Side-chain edits to a minibinder against a DUF1840 protein

The starting design was a 72-residue minibinder that lay with two helices against a DUF1840 domain-containing protein from Pseudomonadota. All structures and changes in binding described here were predicted by computation, and none was measured.

Target sequence, possibly one domain of the protein: MLVTFKSHASADVIMFGDAAKKLVGILGKDPADAKGIVTVQQLPEAIARLKAAIEEERARQAELERQRSHADEEAEKEAGNTGMAAPVGLAQRAWPLLAMLEESLREETPVVWGV

Starting design: SAQELRDELLPLIVLALRIMRRRRRNGRPLSRAEFRKIIAKFSSGFEFADQGDLAGARRDIAYLKKALKRAQ

Co-folded model of the target and the binder:
């Protein structure tokens, strides 16, 4: 299921509903809401929350990669295998939404989804 | 209820975005003043709904319906 985020300030941001629900919760809204709004008054807090979540994800992925490298060095050497790329993380999927929120704050216009 | 008011405001935002996009495409954007007034009414309308101020939210919805009808 695809969810569309819309703002007067930028092009639409479209993503799968699972990622959208996670991001909606991070923005401080109810993930169960199929549609909703981040008002202009709410944008600074929503941006701060999303930035913090992206940084937490980056730190967690870096720690997991460090742990994986220690655990997997012997297996990779014996198999001749290169390391698998990490799954696309929250930061990758969230970046276009963060850009939309920041532009919307600059343009003083809200962000809506599911509509 | 607050949810009913939010459900009324969201289609109005969709309409506003369509109108603003169409007017920009046609070289007739809303004036800065009218754009800011419409955005301010959306912001206050959702805030009134969240606070349970149904009369305030209804007033903002009425303003928005009239303003968007004129802007179409």
């Amino acid at each position: 299921m695809l969810v569309t985020f819309k703002s007067h300030a930028s092009a639409d941001v479209i993503m799968f509903g699972d990622a959208a629900k996670k991001l909606v919760g991070i923005l401080g809204k109810d993930p169960a809401d199929a549609k909703g709004i981040v008002t202009v008054q709410q944008l600074p807090e929503a941006i701060a929350r999303l930035k913090a979540a992206i940084e937490e994800e980056r730190a967690r992925q870096a720690e997991l990669e460090r742990q994986r490298s220690h655990a997997d060095e012997e297996a990779e050497k014996e198999a001749g295998n290169t390391g698998m790329a990490a799954p696309v993380g929250l930061a990758q999927r969230a970046w276009p939404l963060l850009a939309m929120l920041e532009e919307s704050l600059r343009e003083e216009t809200p962000v809506v989804w599911g509509v | 209820s607050a949810q009913e008011l939010r459900d009324e405001l969201l289609p109005l935002i969709v309409l506003a975005l369509r109108i603003m996009r169409r007017r920009r495409r046609n070289g007739r954007p809303l004036s800065r003043a009218e754009f800011r007034k419409i955005i301010a009414k959306f912001s206050s309308g959702f805030e009134f709904a969240d606070q349970g101020d149904l009369a305030g939210a209804r007033r903002d919805i009425a303003y928005l319906k009239k303003a968007l009808k004129r802007a179409q």

On the binder's first helix, Leu10 rested on target Lys35 and Gly36, Ile13 on target Ile37 and Val112, and Val14 on target Val115. Binder Leu17, Met20 and Arg24 gathered around target His8, a loop residue, joined by Phe35 from the second helix. Binder Arg21 formed a salt bridge with target Asp12. Along the second helix, Arg36 paired with target Glu108, Ile39 met target Pro110, and Phe46 met target Ile37.

Each mutant was made from, and compared with, the best design so far, called the parent sequence. Residues belong to the binder unless marked as the target's.

The first mutant combined Leu17 to Met with Ala49 to Val. Leu17 had touched target His8, while Ala49, on the second helix, had no lasting target contact. Computed binding went up, and both edits were kept. Met17 lay against target Ser7, Val49 stayed off the interface, and Arg6 gained a salt bridge to target Asp33 and a hydrogen bond to the backbone of target Lys35. Flexible methionine may fit this loop better than branched leucine, though neither edit was tested alone.

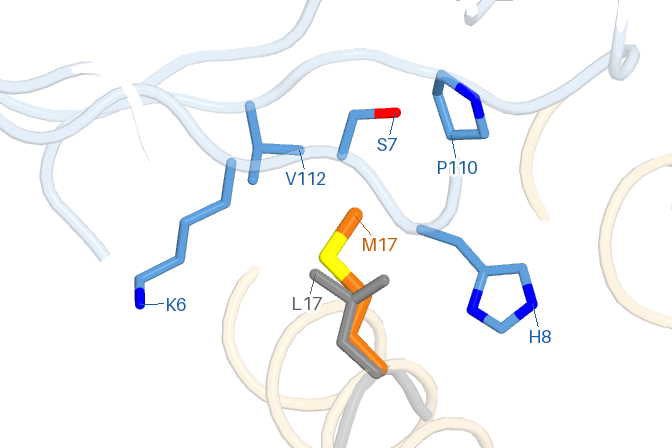
Leu17 to Met, with the old side chain in gray, the new one in orange, and target Lys6, Ser7, His8, Pro110 and Val112 in blue. The close-ups each come from a single predicted structure, whose polar contacts are dashed; some don't hold up in repeat predictions, and the text doesn't count them.

Met20, which now only grazed target His8, was changed to Phe. Predicted binding was about the same, and the parent sequence stayed. The ring made fuller contact with target His8, and Ile13 reached target Pro110, but the added contact brought no clear benefit.

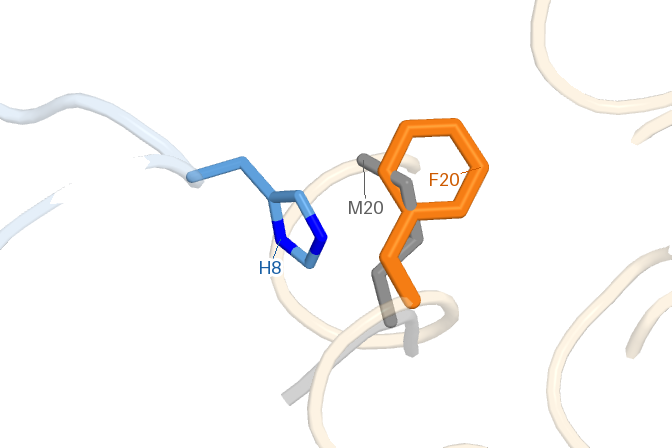
Met20 to Phe beside target His8.

Arg21 to Pro was paired with Phe46 to Leu. In the parent sequence, Arg21 brushed target Ser7 and Ser10, and Phe46 leaned on target Ile37. Predicted binding was weaker, and the mutant could not be placed reliably on the target. Proline may have disturbed the first helix, or leucine may have covered the target's isoleucine less well.

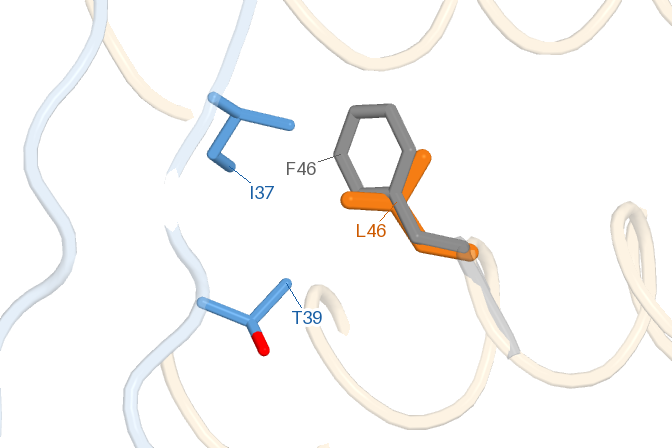
Phe46 to Leu near target Ile37 and Thr39.

Ile39 to Arg replaced the side chain resting on target Pro110. Computed binding went down sharply, leaving no dependable model of the complex. A long, charged side chain probably suits this nonpolar contact poorly.

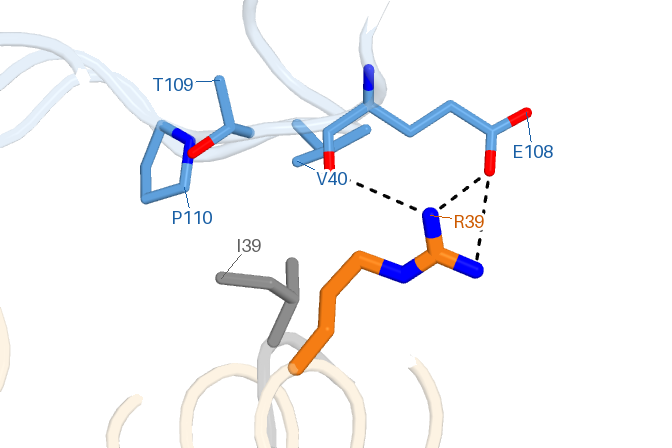
Ile39 to Arg with target Val40, Glu108, Thr109 and Pro110.

The next mutant carried Met17 to Gln and Arg24 to Lys. Met17 had contacted target Ser7, and Arg24 had hydrogen-bonded to target His8. The pair was expected to reduce affinity, and the bound arrangement was uncertain. Glutamine is more polar than methionine, and lysine lacks arginine's broad hydrogen-bonding group, so either could have been responsible.

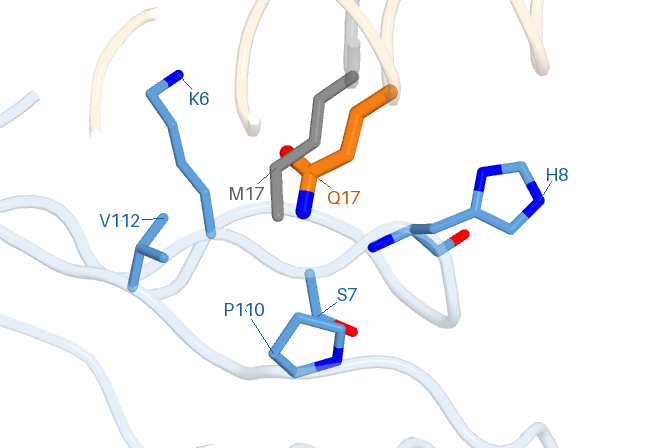
Met17 to Gln among target Lys6, Ser7, His8, Pro110 and Val112.

Arg6 to Pro and Arg24 to Gln altered both ends of the first helix's binding face, where Arg6 engaged target Asp33 and Lys35, and Arg24 engaged target His8. Computed binding went down. No trustworthy geometry emerged, but proline cannot form a salt bridge, and the shorter glutamine may not have reached the histidine.

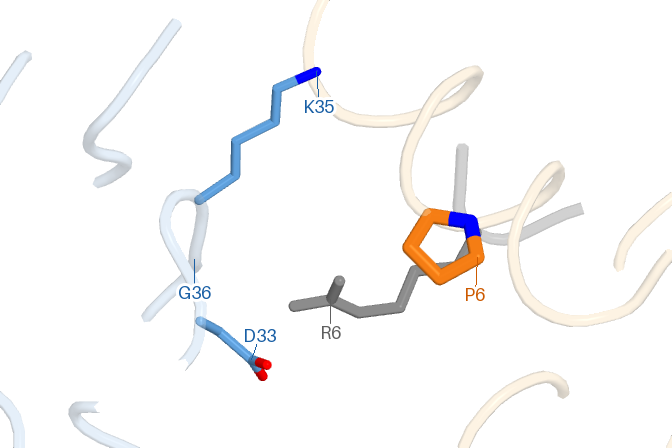
Arg6 to Pro near target Asp33, Lys35 and Gly36.

Leu10, lying over target Lys35 and Gly36, was changed to Arg. Predicted binding was much weaker, and the new contacts could not be established. The edit likely exchanged a useful hydrophobic contact for a positive charge close to the target's lysine.

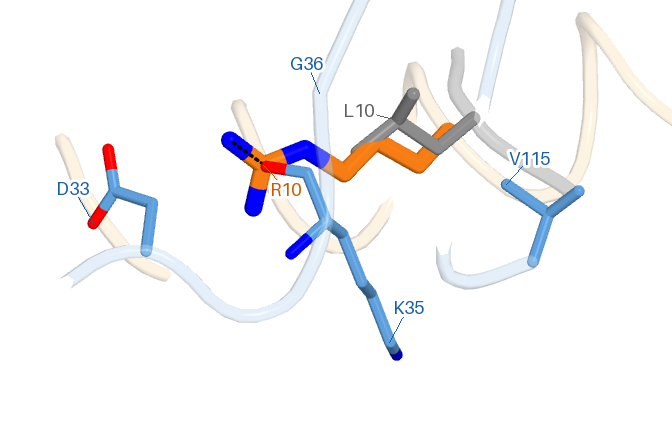
Leu10 to Arg with target Asp33, Lys35, Gly36 and Val115.

Met20 to Phe was then combined with Ser43 to Asp. Both old residues made only light contact, Met20 with target His8 and Ser43, on the second helix, with target Thr39 and Val40. Predicted binding was stronger, and this mutant became the parent sequence. Phe20 again settled on target His8, and Ile13 on target Pro110. Asp43 sat against target Thr39 and Val40 and hydrogen-bonded to the backbone of target Val40 and Gln41. A carboxylate suits the exposed backbone amides at the start of a helix. Since Phe20 alone had changed little, the gain probably came from Asp43 or from the combination.

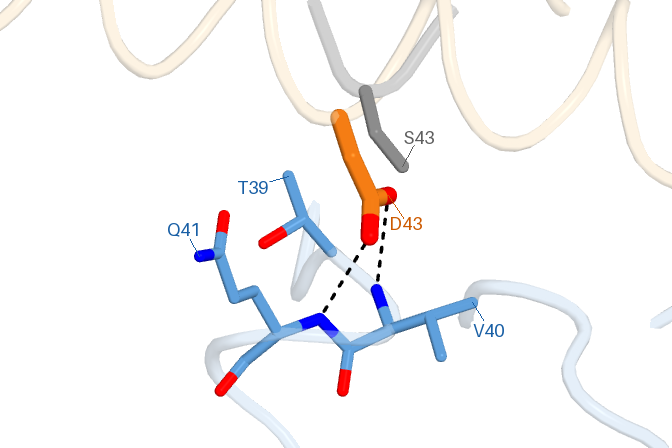
Ser43 to Asp beside target Thr39, Val40 and Gln41.

Arg6 to Tyr came with Ile13 to Ser. Arg6 had made polar links to target Asp33 and Lys35, and Ile13 had covered target Pro110 and Val112. Computed binding fell steeply, with no reliable placement of the binder. Loss of the charge pair, of the hydrophobic cover, or of both could account for this.

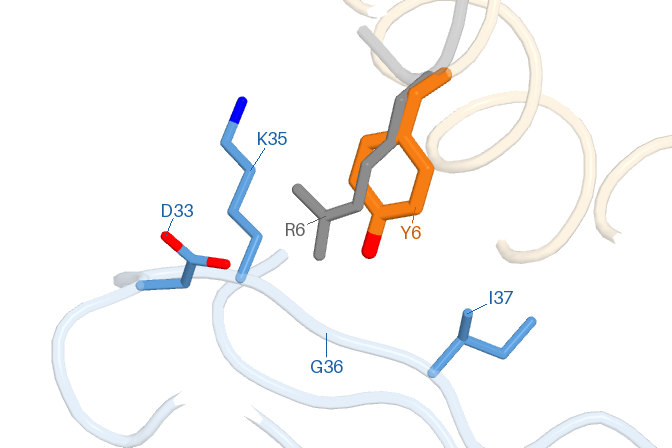
Arg6 to Tyr near target Asp33, Lys35, Gly36 and Ile37.

On the second helix, Arg36 to Tyr was joined by Gln51 to Lys. Arg36 had formed the salt bridge with target Glu108, whereas Gln51 had no regular partner on the target. These edits were expected to reduce affinity greatly, and the complex was poorly defined. Removal of the salt bridge is the more obvious explanation, although an effect of Lys51 was not excluded.

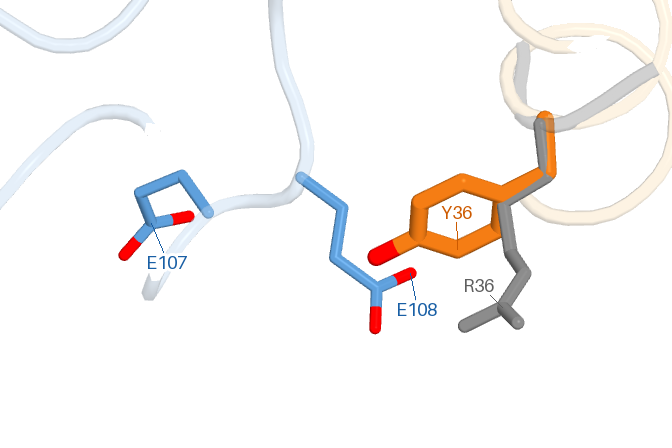
Arg36 to Tyr beside target Glu107 and Glu108.

Met17, by now touching target Ser7 and Val112, was changed to His. Predicted binding was far weaker. His17 contacted target Ser7 and His8 but not Val112, and Ile13 lost its hold on target Pro110. A rigid, polar ring seemingly could not fill the space as methionine's pliable, nonpolar chain did.

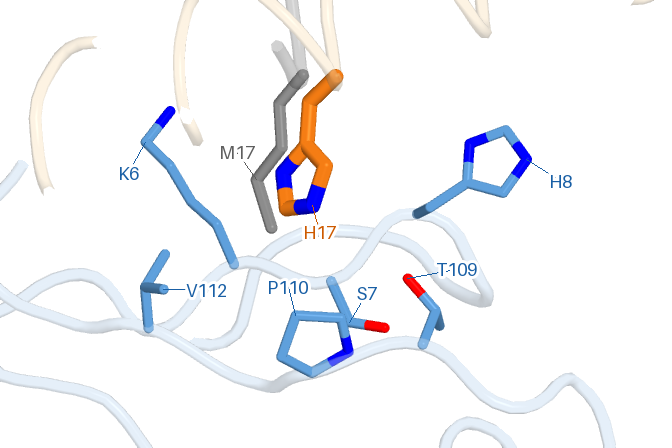
Met17 to His among target Ser7, His8, Pro110 and Val112.

Arg21 to Lys changed a residue that skimmed target Ser7 and His8. Computed binding went up, and the edit was carried forward. Lys21 made only glancing contact with target His8, so the contacts do not explain the gain. A smaller side chain that keeps the positive charge may be easier to accommodate at this edge.

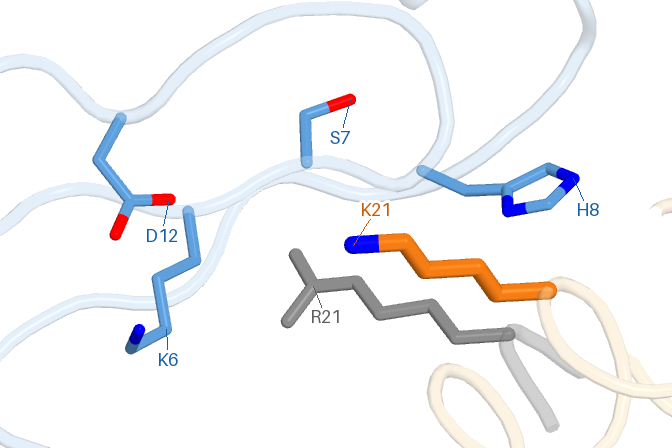
Arg21 to Lys with target Lys6, Ser7, His8 and Asp12.

Lys21 to Ala was tested with Phe46 to Leu. Lys21 had been just within reach of target His8, and Phe46 had rested on target Ile37 and Thr39. A large drop in computed binding followed, and the binder's position was unresolved. Both mutants containing Leu46 had thus lost ground, which hints that the aromatic ring matters, but both also altered position 21.

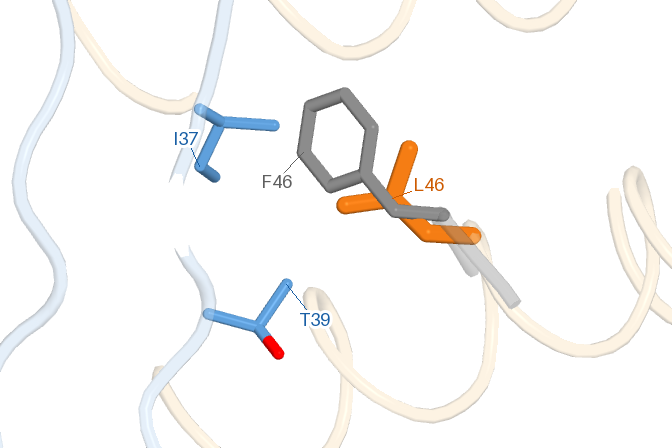
Phe46 to Leu beside target Ile37 and Thr39.

Lys21, with its faint contact to target His8, was next changed to Leu alone. Predicted binding was weaker. Leu21 touched the histidine just as lightly, leaving no explanation in the contacts, although a hydrophobic residue may be less suited to this peripheral site than a charged one.

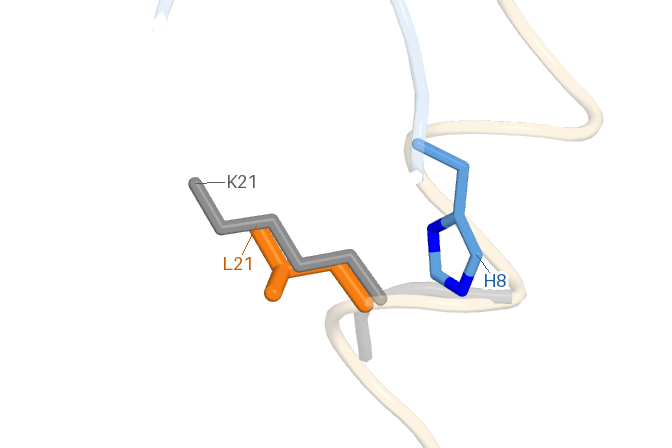
Lys21 to Leu near target His8.

Met17 to Leu was combined with Phe20 to Gly. Met17 had lain against target Ser7 and Val112, and Phe20 against target His8. Computed binding went down markedly. Leu17 contacted target His8 and Val112, while Gly20 scarcely reached the histidine. Glycine removes the side chain and tends to destabilize helices, but the return to leucine may also have contributed.

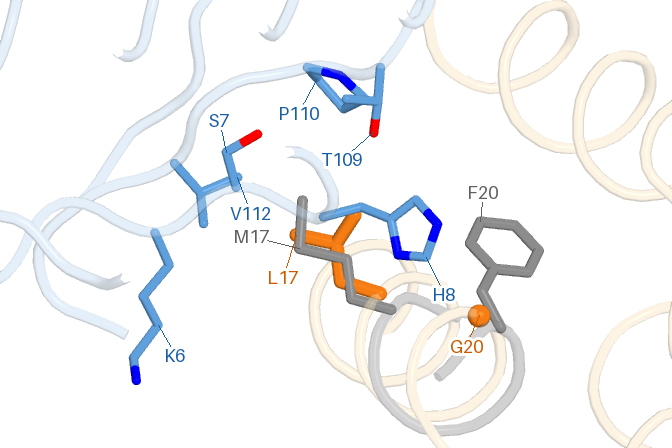
Met17 to Leu and Phe20 to Gly with target Ser7, His8, Pro110 and Val112.

Leu10 to Phe changed the residue over target Lys35 and Gly36. Predicted binding was much stronger, and the edit entered the parent sequence. Phe10 kept those contacts and extended to target Ile37 and Val115, although Phe46 lost its contact with target Thr39. The larger ring probably spanned a hydrophobic patch that leucine had only partly covered, which also fits the poor result with arginine here.

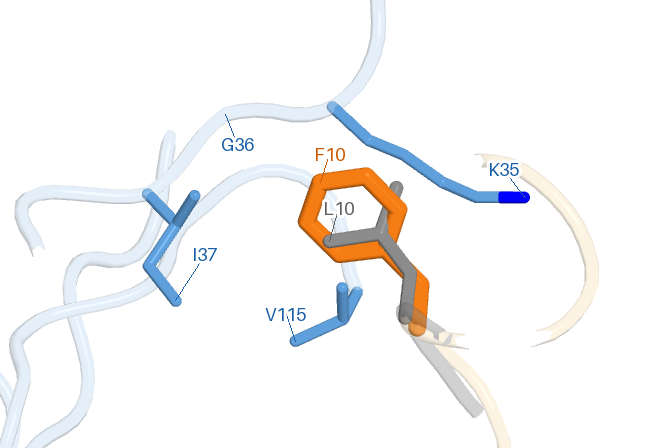
Leu10 to Phe among target Lys35, Gly36, Ile37 and Val115.

Asp43 to Ser restored the starting residue where aspartate had contacted target Thr39 and Val40 and bonded to the backbone of target Val40 and Gln41. Computed binding was essentially unchanged, and Asp43 was retained. Ser43 lacked those hydrogen bonds and only brushed target Thr39 and Val40. The bonds therefore appeared dispensable, at least once Phe10 and Lys21 were present.

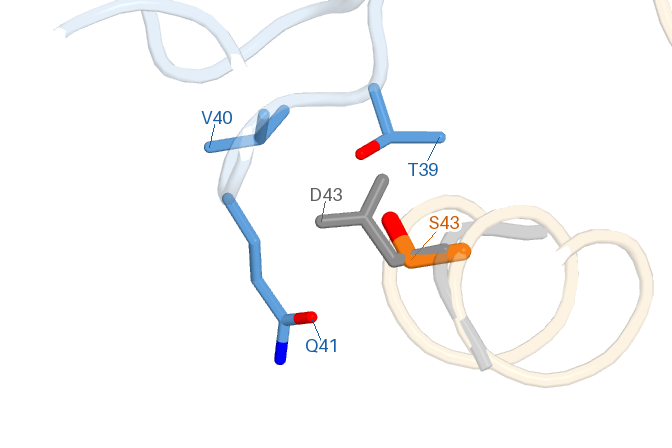
Asp43 to Ser beside target Thr39, Val40 and Gln41.

Arg28 to Lys, in the binder's loop, was paired with Lys37 to Arg, on the second helix. Neither old residue had a persistent target contact. The edits were expected to leave affinity about where it was, and were not kept. Both new residues also stayed clear of the target, so these charge-preserving swaps presumably had little to act on.

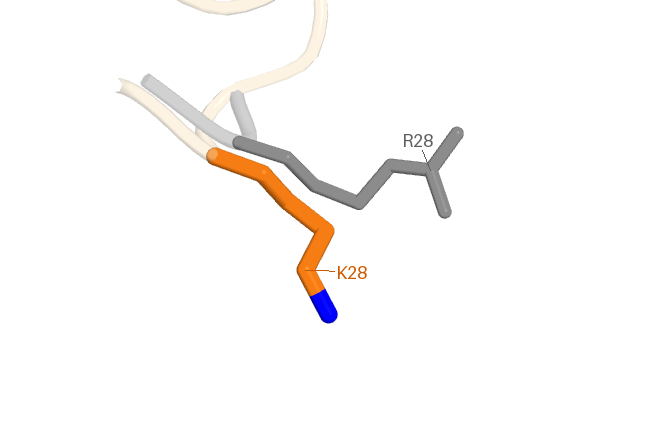
Arg28 to Lys, with no target residue close enough to be drawn.

The best design overall was the mutant that introduced Phe10. It carried Leu10 to Phe, Leu17 to Met, Met20 to Phe, Arg21 to Lys, Ser43 to Asp and Ala49 to Val. Its predicted binding was far stronger than that of the starting design, and its interface was modelled with confidence.

Final design: SAQELRDELFPLIVLAMRIFKRRRRNGRPLSRAEFRKIIAKFDSGFEFVDQGDLAGARRDIAYLKKALKRAQ

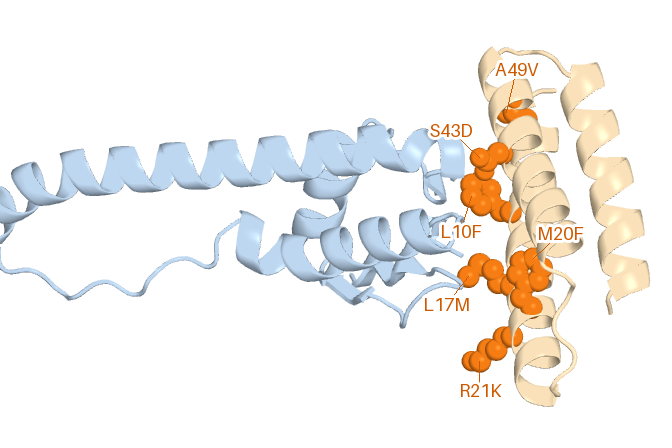
The whole final complex, with the target in pale blue, the binder in pale orange, and side chains that differ from the start as orange spheres.

Against this target, the predictions favor a hydrophobic center flanked by polar contacts. The clearest preferences are for a large aromatic residue at binder position 10, reaching target Ile37 and Val115, a flexible nonpolar one at 17 beside target Ser7, and a nonpolar one at 39 against target Pro110. Combined edits also support keeping Ile13 and Phe46 on the target's hydrophobic surface, Arg6 and Arg36 opposite target Asp33 and Glu108, and Arg24 together with Phe or Met at 20 around target His8. Val14 and Phe35 contact the target but were never varied. Lysine is the favored residue among those tried at 21, while 43 accepts Asp or Ser in the final design. The predictions disfavor arginine at 10 or 39, histidine at 17 and leucine at 21, and, less certainly, proline or glycine within the first helix and removal of either salt bridge.